A phenylalanine on a loop, flanked by a proline and a nearby cysteine, was the most distinctive residue of this site. The target was a YqcC-like domain-containing protein from Colwelliaceae, possibly just one domain of it, and the binder was a 94-residue minibinder. All structures and outcomes were computed rather than measured, with each change judged by how a model rated the predicted interface.

Target sequence: MMIKTDPEHISTLLADLAFELKSLNLWQIPQPSAAELSSNAPFCCDTLAFGQWLQFIFIPKITMMIHQQQSLPTKISLTPMAEEAFTHLSTSAKPLIDVIQKIDKALAEKVSKGE

Starting binder sequence: PPADEFYRLYRSLPKKAQDVVLNMVRIVLRRRGRKPSSDDSENIRRVLSNEEIRRFFIRFLREHRDAFQGDDDEEVMELVADFIRSFRSFLRSR

The predicted pose of the binder on its target:
Amino acid sequence: MMIKTDPEHISTLLADLAFELKSLNLWQIPQPSAAELSSNAPFCCDTLAFGQWLQFIFIPKITMMIHQQQSLPTKISLTPMAEEAFTHLSTSAKPLIDVIQKIDKALAEKVSKGE
Amino acid sequence: PPADEFYRLYRSLPKKAQDVVLNMVRIVLRRRGRKPSSDDSENIRRVLSNEEIRRFFIRFLREHRDAFQGDDDEEVMELVADFIRSFRSFLRSR
């Protein structure tokens, strides 16, 4: 029973995130173009929907950082953006929002082991 | 006119920050039950046509001007989250 968040917990939450995106038909088969994925705008806000950003940028980046034992981001707030982006799904999005809230909380907590 | 202050602040921002502001404009429109247009100039005009929202937006830009200069994606995401929370609070307090 971990009192503090660890990389395995984050990995589990990322798998849950992918599952919930698929459950809502937000997991897209055609990958966005290389140009769209390489946007210079922050979090590709000019070329990607938030669900696409989660699928094609956020999940792979955090997964890679975990595998390479890199420090994870600690100042990230996905929940307000998710609530805004998925408003049209109403209560159907609740499990997705719940997972995203858990990710925000887990990333905001310091790892007590210092790395 | 009060809209001129918004455009002055907006035009003074680097391109990345302008893109963030355009995203915020789209958020406001969606919150008001409107579908944003592909024409961002129109989206801005629609948001600024409401005096209370225009004043809120200008205040937010002024109060966070240093944050709009940042390049860090994490800080920008936090800025957008702050905007969403502040706008929700503004709507409730009217």

The binder's helix 2 lay along the target loop around Phe43 and reached target Glu84. Its helix 5 ran from that loop across a second one to the target helix bearing Pro80 and Met81. Each design was made from the best so far, called the reference, and compared with it.

## Design 1: Glu78Leu and Ile84Lys

In the starting binder, Glu78 grazed target Lys75, while Ile84 rested against target Pro80, Met81 and Glu84. Replacing them with leucine and lysine was predicted to destabilize the complex, and no reliable pose emerged. A charge beside proline and methionine may have been costly, although the two replacements could not be separated.

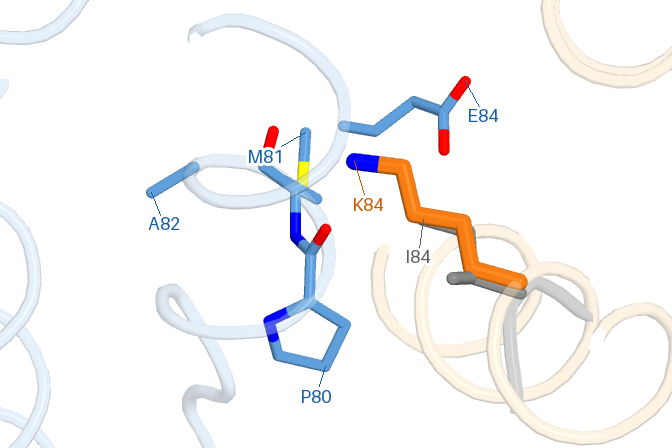
Ile84Lys overlaid on the earlier pose near target Pro80, Met81 and Glu84, with the old side chain gray, the new one orange and target residues blue. Throughout, dashed lines are the polar contacts of just the one model drawn; some don't hold up in repeat predictions, and the text doesn't count them.

## Design 2: Val20Phe and Ile27Lys

On binder helix 2, Val20 touched target Pro42 and Ile27 touched target Glu84. The design with phenylalanine and lysine here scored below the reference, and the model could not place it with confidence. The ring may have crowded the loop, or lysine may have packed less well than isoleucine despite the neighboring acid.

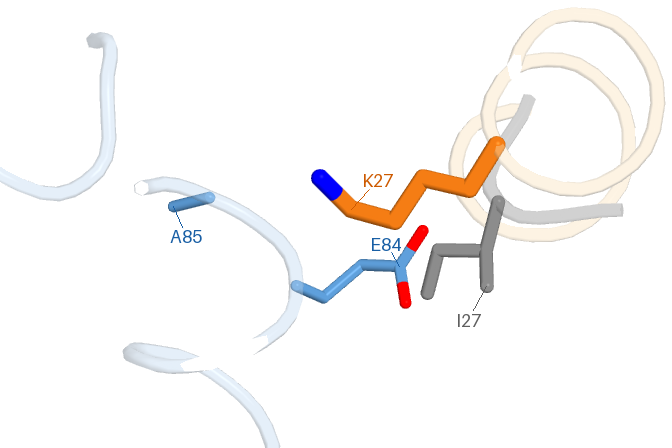
Ile27Lys overlaid on the earlier pose beside target Glu84 and Ala85.

## Design 3: Asp73Glu and Val80Ile

Binder Asp73 brushed target Pro42 and Phe43, and binder Val80 sat against target Phe43 and Met81. Lengthening each by one carbon left predicted binding essentially unchanged. Glu73 formed a salt bridge with target Lys61, and Ile80 kept valine's partners. Both apparently fitted, but the pair was not kept.

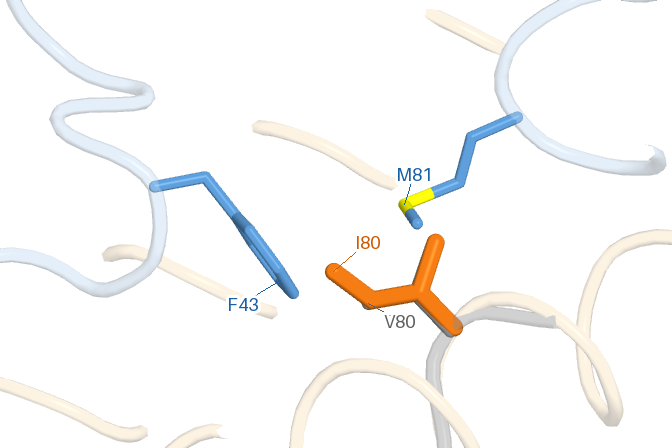
Val80Ile with target Phe43 and Met81.

## Design 4: Ile84Gly

This replacement removed the binder side chain that covered target Pro80, Met81 and Glu84. It was computed to be unfavorable, leaving the binder's position uncertain. Glycine offers no side chain for packing and tends to loosen helices, and either effect could explain the result.

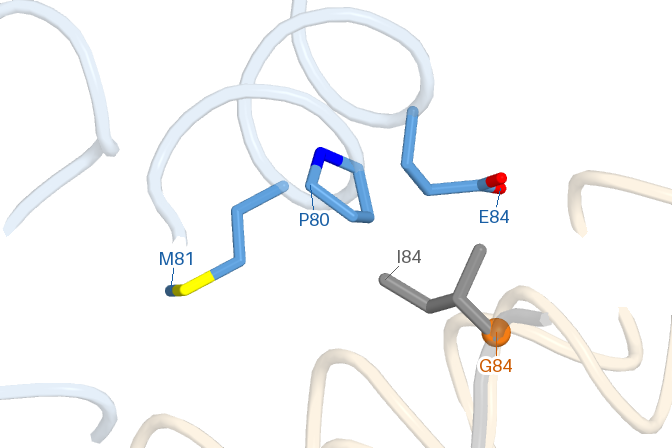
Ile84Gly overlaid on the earlier pose near target Pro80, Met81 and Glu84.

## Design 5: Asp19Asn and Val80Ala

Binder Asp19 lay against target Ala41, close to the like charge of target Asp46, while Val80 contacted target Phe43 and Met81. With asparagine and alanine in their places, the design scored level with the reference and was set aside.

Asn19 only skimmed target Phe43, and Ala80 only skimmed target Met81. Binder Val20 left target Pro42, but Asn23 gained a hydrogen bond to the target's Phe43 backbone and Ile27 reached target Cys45. Relief of charge repulsion may have offset lost packing.

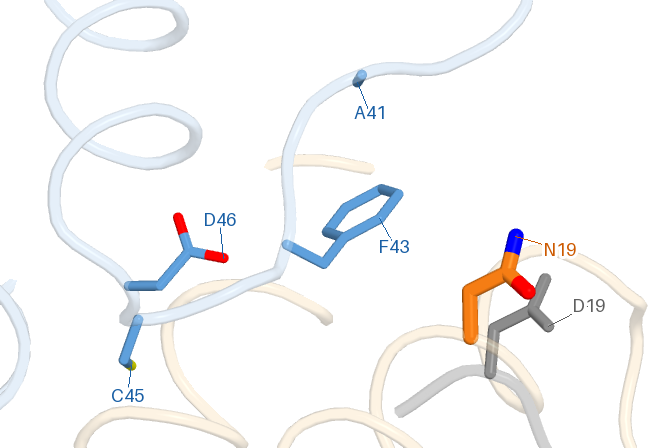
Asp19Asn with target Ala41, Phe43, Cys45 and Asp46.

## Design 6: Val80Ala

Here only binder Val80, the neighbor of target Phe43 and Met81, was shortened. The result was a predicted loss, with no dependable pose. A methyl group was probably too small to fill the space between those residues, which suggested that Asp19Asn had compensated in the previous design.

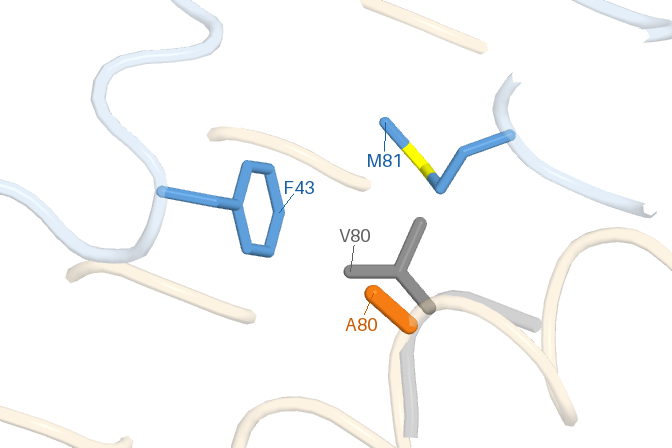
Val80Ala with target Phe43 and Met81.

## Design 7: Asp73Glu and Glu78Asp

Two binder acids made only glancing contacts, Asp73 with target Pro42 and Phe43, and Glu78 with target Lys75. Exchanging their lengths made no appreciable predicted difference, so the reference stood.

Contacts remained light, Glu73 with target Phe43 and Lys61, and Asp78 with target Lys75 and Ser77. Binder Arg85 gained a hydrogen bond to target Ser77 and contact with target Pro80, to no evident benefit.

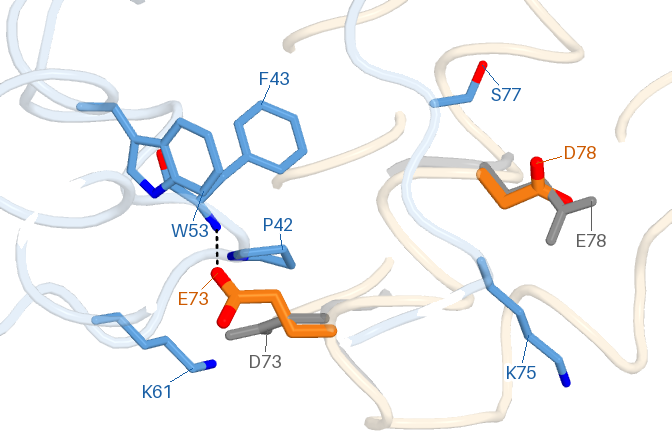
Asp73Glu and Glu78Asp with target Pro42, Phe43, Lys61, Lys75 and Ser77.

## Design 8: Asp19Ala and Asp73Glu

Binder Asp19, on target Ala41 and near target Asp46, became alanine, and Asp73, at the edge of target Pro42 and Phe43, became glutamate. This design was predicted to bind more tightly and became the reference.

Ala19 lightly touched target Ala41 and Cys45. Glu73 lay against target Phe43 and hydrogen-bonded to its backbone, while binder Met77 added contact with target Ser77. Removing repulsion and reaching the loop backbone could both have helped, though neither replacement was tested alone.

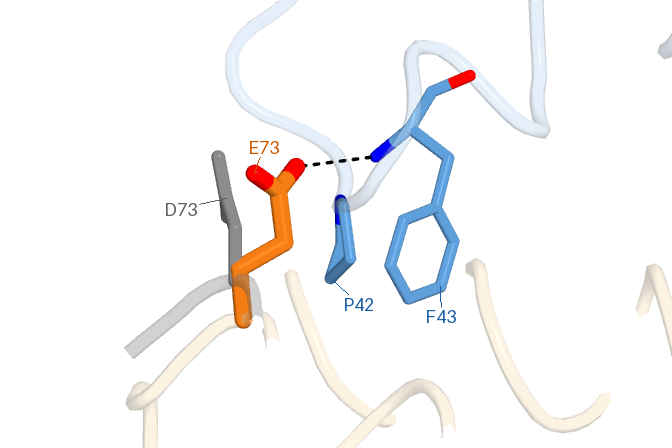
Asp73Glu with target Pro42 and Phe43.

## Design 9: Ala19Leu and Glu73Leu

Leucine replaced both binder Ala19, which grazed target Ala41 and Cys45, and Glu73, which held target Phe43 through packing and a backbone hydrogen bond. The combination was computed to be unfavorable.

Leu19 settled against target Ala41 and Leu73 against target Phe43, but the hydrogen bond disappeared, as did binder Met77's contact with target Ser77. Added hydrophobic bulk apparently could not make up for these losses.

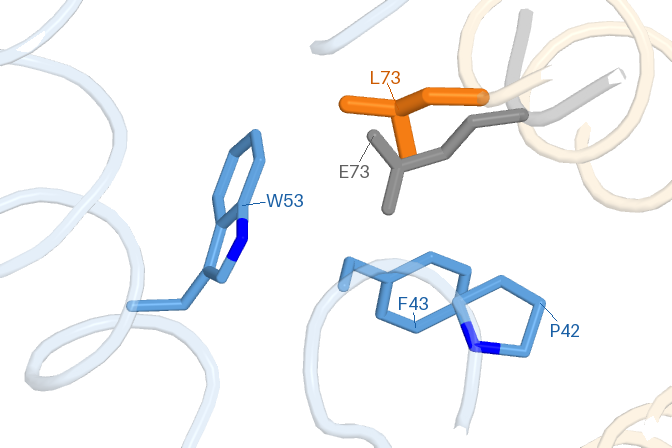
Glu73Leu with target Pro42, Phe43 and Trp53.

## Design 10: Lys16Arg and Glu78Gln

In the reference, binder Lys16 leaned on target Asn40, and Glu78 just reached target Ser77. Arginine and glutamine at these positions gave a predicted gain, and both were carried forward.

Arg16 hydrogen-bonded to the target's Asn40 backbone and lay against its Pro42. Gln78 hydrogen-bonded to the target's Lys75 backbone. Loops often leave backbone groups free for such partners, so either replacement may have contributed.

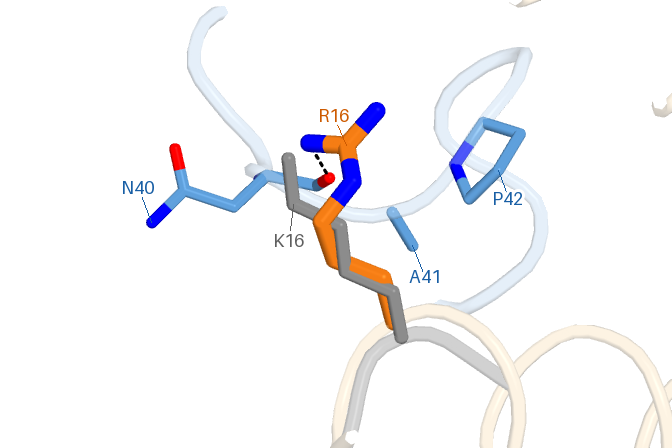
Lys16Arg with target Asn40, Ala41 and Pro42.

## Design 11: Met77Lys and Gln78Glu

Binder Met77 nestled among target Phe43, Trp53, Ile76, Ser77, Leu78 and Met81, and Gln78 bonded to the target's Lys75 backbone. Changing them to lysine and glutamate was predicted to destabilize the complex severely, and no convincing pose remained. Earlier references had tolerated Glu78, so burial of lysine's charge in a hydrophobic pocket was the likelier cause.

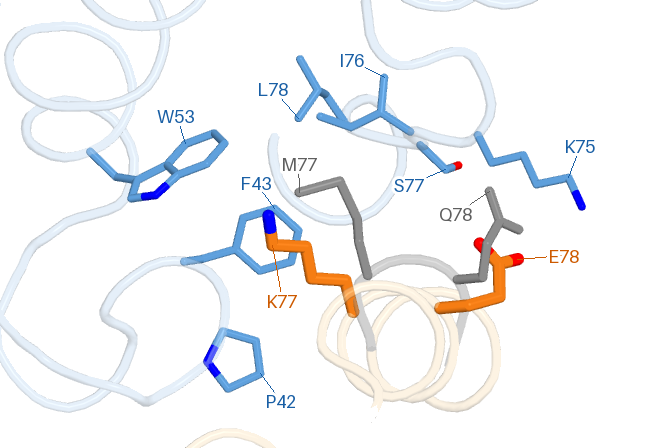
Met77Lys and Gln78Glu with target Phe43, Trp53, Lys75, Ile76, Ser77 and Leu78.

## Design 12: Asn23Lys and Gln78Asn

Binder Asn23, against target Cys45, became lysine, and Gln78, bonded to the target's Lys75 backbone, became asparagine. The design scored about the same as the reference and was not adopted.

Lys23 contacted target Cys45 and Met81. Asn78 hydrogen-bonded to the target backbone at Lys75 and Ser77, and binder Glu74 did so at Lys75 and Ile76. Binder Ile84 lost contact with target Met81, however, which may have cancelled any benefit.

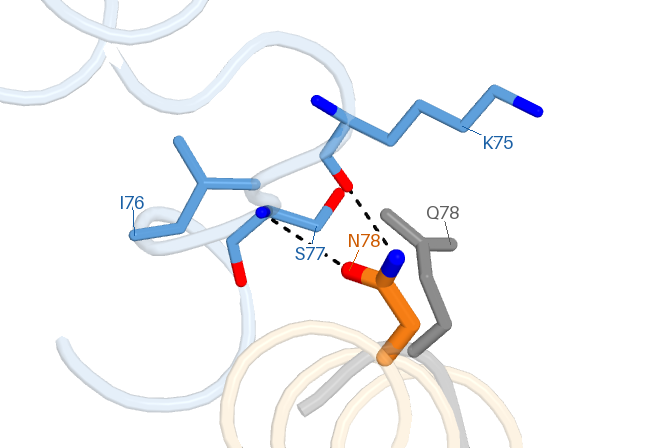
Gln78Asn with target Lys75, Ile76 and Ser77.

## Design 13: Met77Ile

Isoleucine replaced the binder methionine in the pocket of target Phe43, Trp53, Ile76, Ser77, Leu78 and Met81. It was predicted to stabilize the complex and entered the reference.

Ile77 retained target Phe43, Trp53, Ile76 and Met81 as partners, and binder Glu73 gained a salt bridge with target Lys61. The shorter side chain touched less of the target, but being branched and less flexible, it may have seated the helix better.

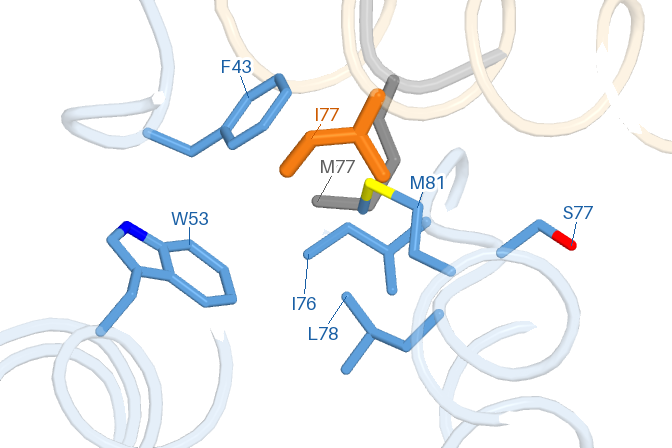
Met77Ile with target Phe43, Trp53, Ile76, Ser77, Leu78 and Met81.

## Design 14: Ile84Arg

Binder Ile84, still against target Pro80, Met81 and Glu84, became arginine. A large predicted loss followed, and the model found no trustworthy arrangement. Although arginine could in principle pair with target Glu84, this result and those with lysine and glycine suggested a need for compact hydrophobic packing.

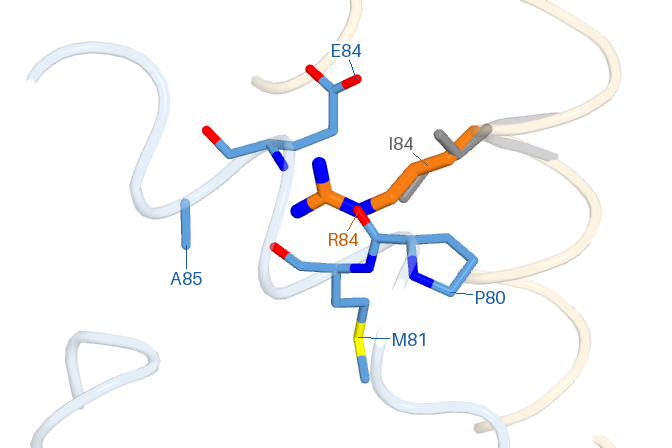
Ile84Arg overlaid on the earlier pose near target Pro80, Met81 and Glu84.

## Design 15: Ile84Thr and Arg88Tyr

Threonine replaced binder Ile84 over target Pro80, Met81 and Glu84, and tyrosine replaced Arg88, which formed salt bridges with target Glu83 and Glu84. This design was predicted to bind much more weakly and lacked a credible pose. Threonine is smaller and more polar than isoleucine, and tyrosine has no positive charge, so either could have been responsible.

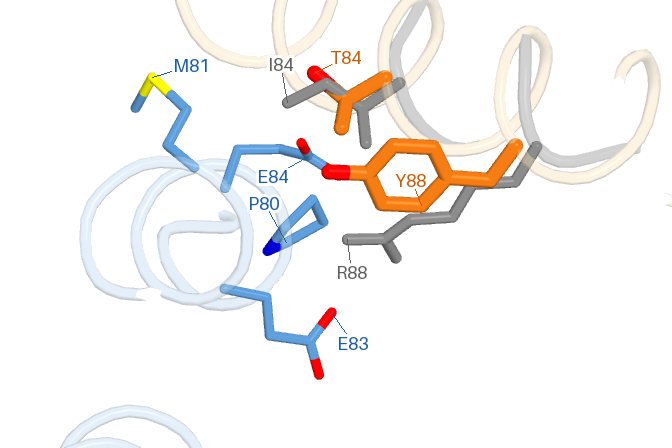
Ile84Thr and Arg88Tyr overlaid on the earlier pose near target Pro80, Met81, Glu83 and Glu84.

## Design 16: Ala81Pro

Binder Ala81 sat against target Pro80. With proline in its place, the design scored far below the reference and could not be positioned reliably. Proline lacks the backbone amide hydrogen that a helix needs, so it probably distorted helix 5 amid its main contacts.

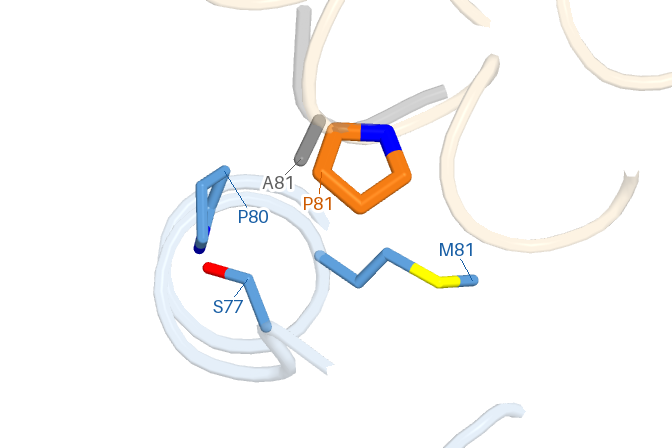
Ala81Pro with target Ser77, Pro80 and Met81.

## Design 17: Asn23Phe

Binder Asn23 contacted target Cys45. Its replacement by phenylalanine was computed to be favorable and was kept.

Phe23 lay against target Phe43, Cys45 and Met81, linking the loop to the helix. Lysine had also reached target Met81 without a net gain, so the ring's broad nonpolar face and its contact with target Phe43 probably mattered.

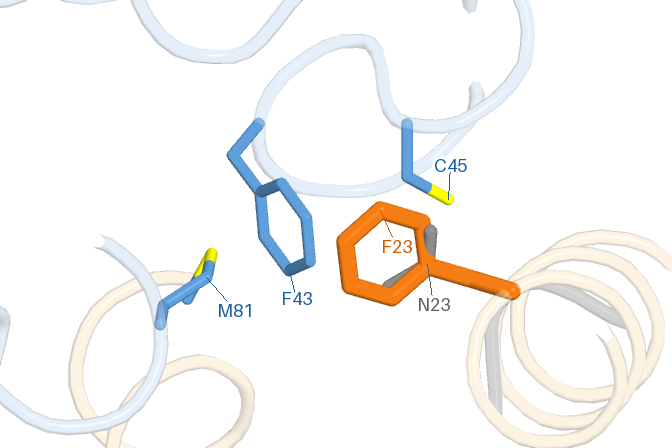
Asn23Phe with target Phe43, Cys45 and Met81.

## Design 18: Ala19Thr and Val20Leu

Binder Ala19 had light contact with target Ala41 and Cys45, and Val20 rested on target Pro42. Enlarging them to threonine and leucine was predicted to destabilize the complex.

Thr19 met target Ala41 and Asp46, Leu20 stayed on target Pro42, and binder Glu74 gained hydrogen bonds to the target backbone at Thr74 and Lys75. However, binder Phe23 lost contact with target Phe43, and binder Arg26 and Glu73 lost their backbone bonds to target Cys45 and Phe43, respectively. The extra bulk may have displaced the loop.

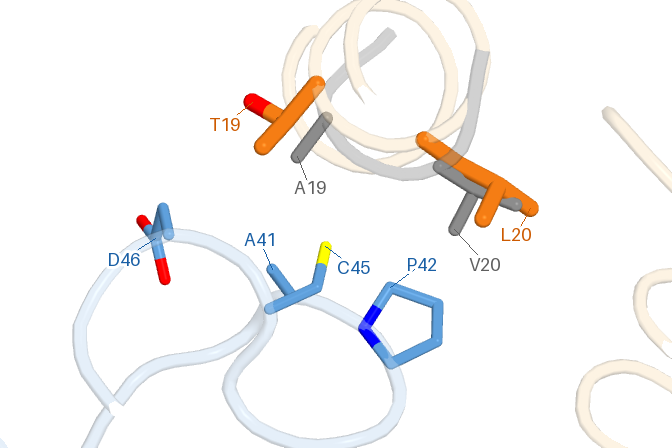
Ala19Thr and Val20Leu with target Ala41, Pro42, Cys45 and Asp46.

## What the predictions favored

Design 17 was the best overall, carrying Lys16Arg, Asp19Ala, Asn23Phe, Asp73Glu, Met77Ile and Glu78Gln. It scored far above the starting binder, with a confidently predicted interface.

Final binder sequence: PPADEFYRLYRSLPKRAQAVVLFMVRIVLRRRGRKPSSDDSENIRRVLSNEEIRRFFIRFLREHRDAFQGDDEEEVIQLVADFIRSFRSFLRSR

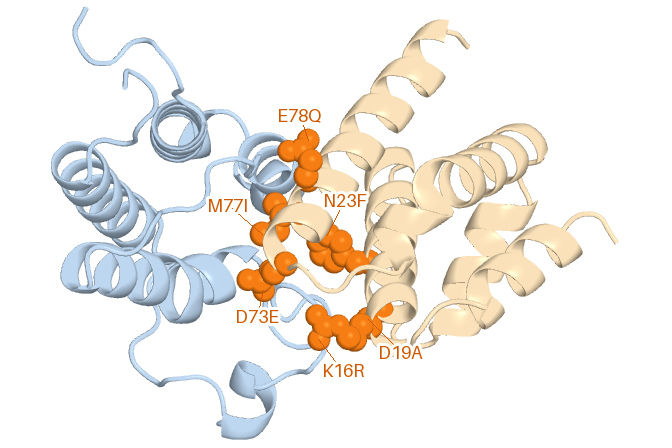
The final complex, with the target pale blue, the binder pale orange and side chains that differ from the start shown as orange spheres.

The predictions favored a hydrophobic center around target Phe43 and Met81. On the binder, this meant an aromatic ring at 23, isoleucine at 77 reaching target Trp53 and Ile76, valine or isoleucine at 80, and isoleucine at 84 over target Pro80, with a helix-compatible alanine at 81.

Around that center, they favored polar binder side chains able to reach the target's loop backbone: Arg16 to Asn40, Arg26 to Cys45, Glu73 to Phe43, and an amide at 78 near Lys75. Binder Glu73 also paired with target Lys61, while Arg31 and Arg88 matched the target's Glu83–Glu84 patch. Small, uncharged residues suited binder positions 19 and 20. Evidence for these outer positions was less direct, since they changed only in pairs or not at all.

The predictions argued against positive charge at binder positions 77 and 84, shrinking 80 or 84, proline within helix 5, and extra bulk against the target's Ala41–Pro42 stretch.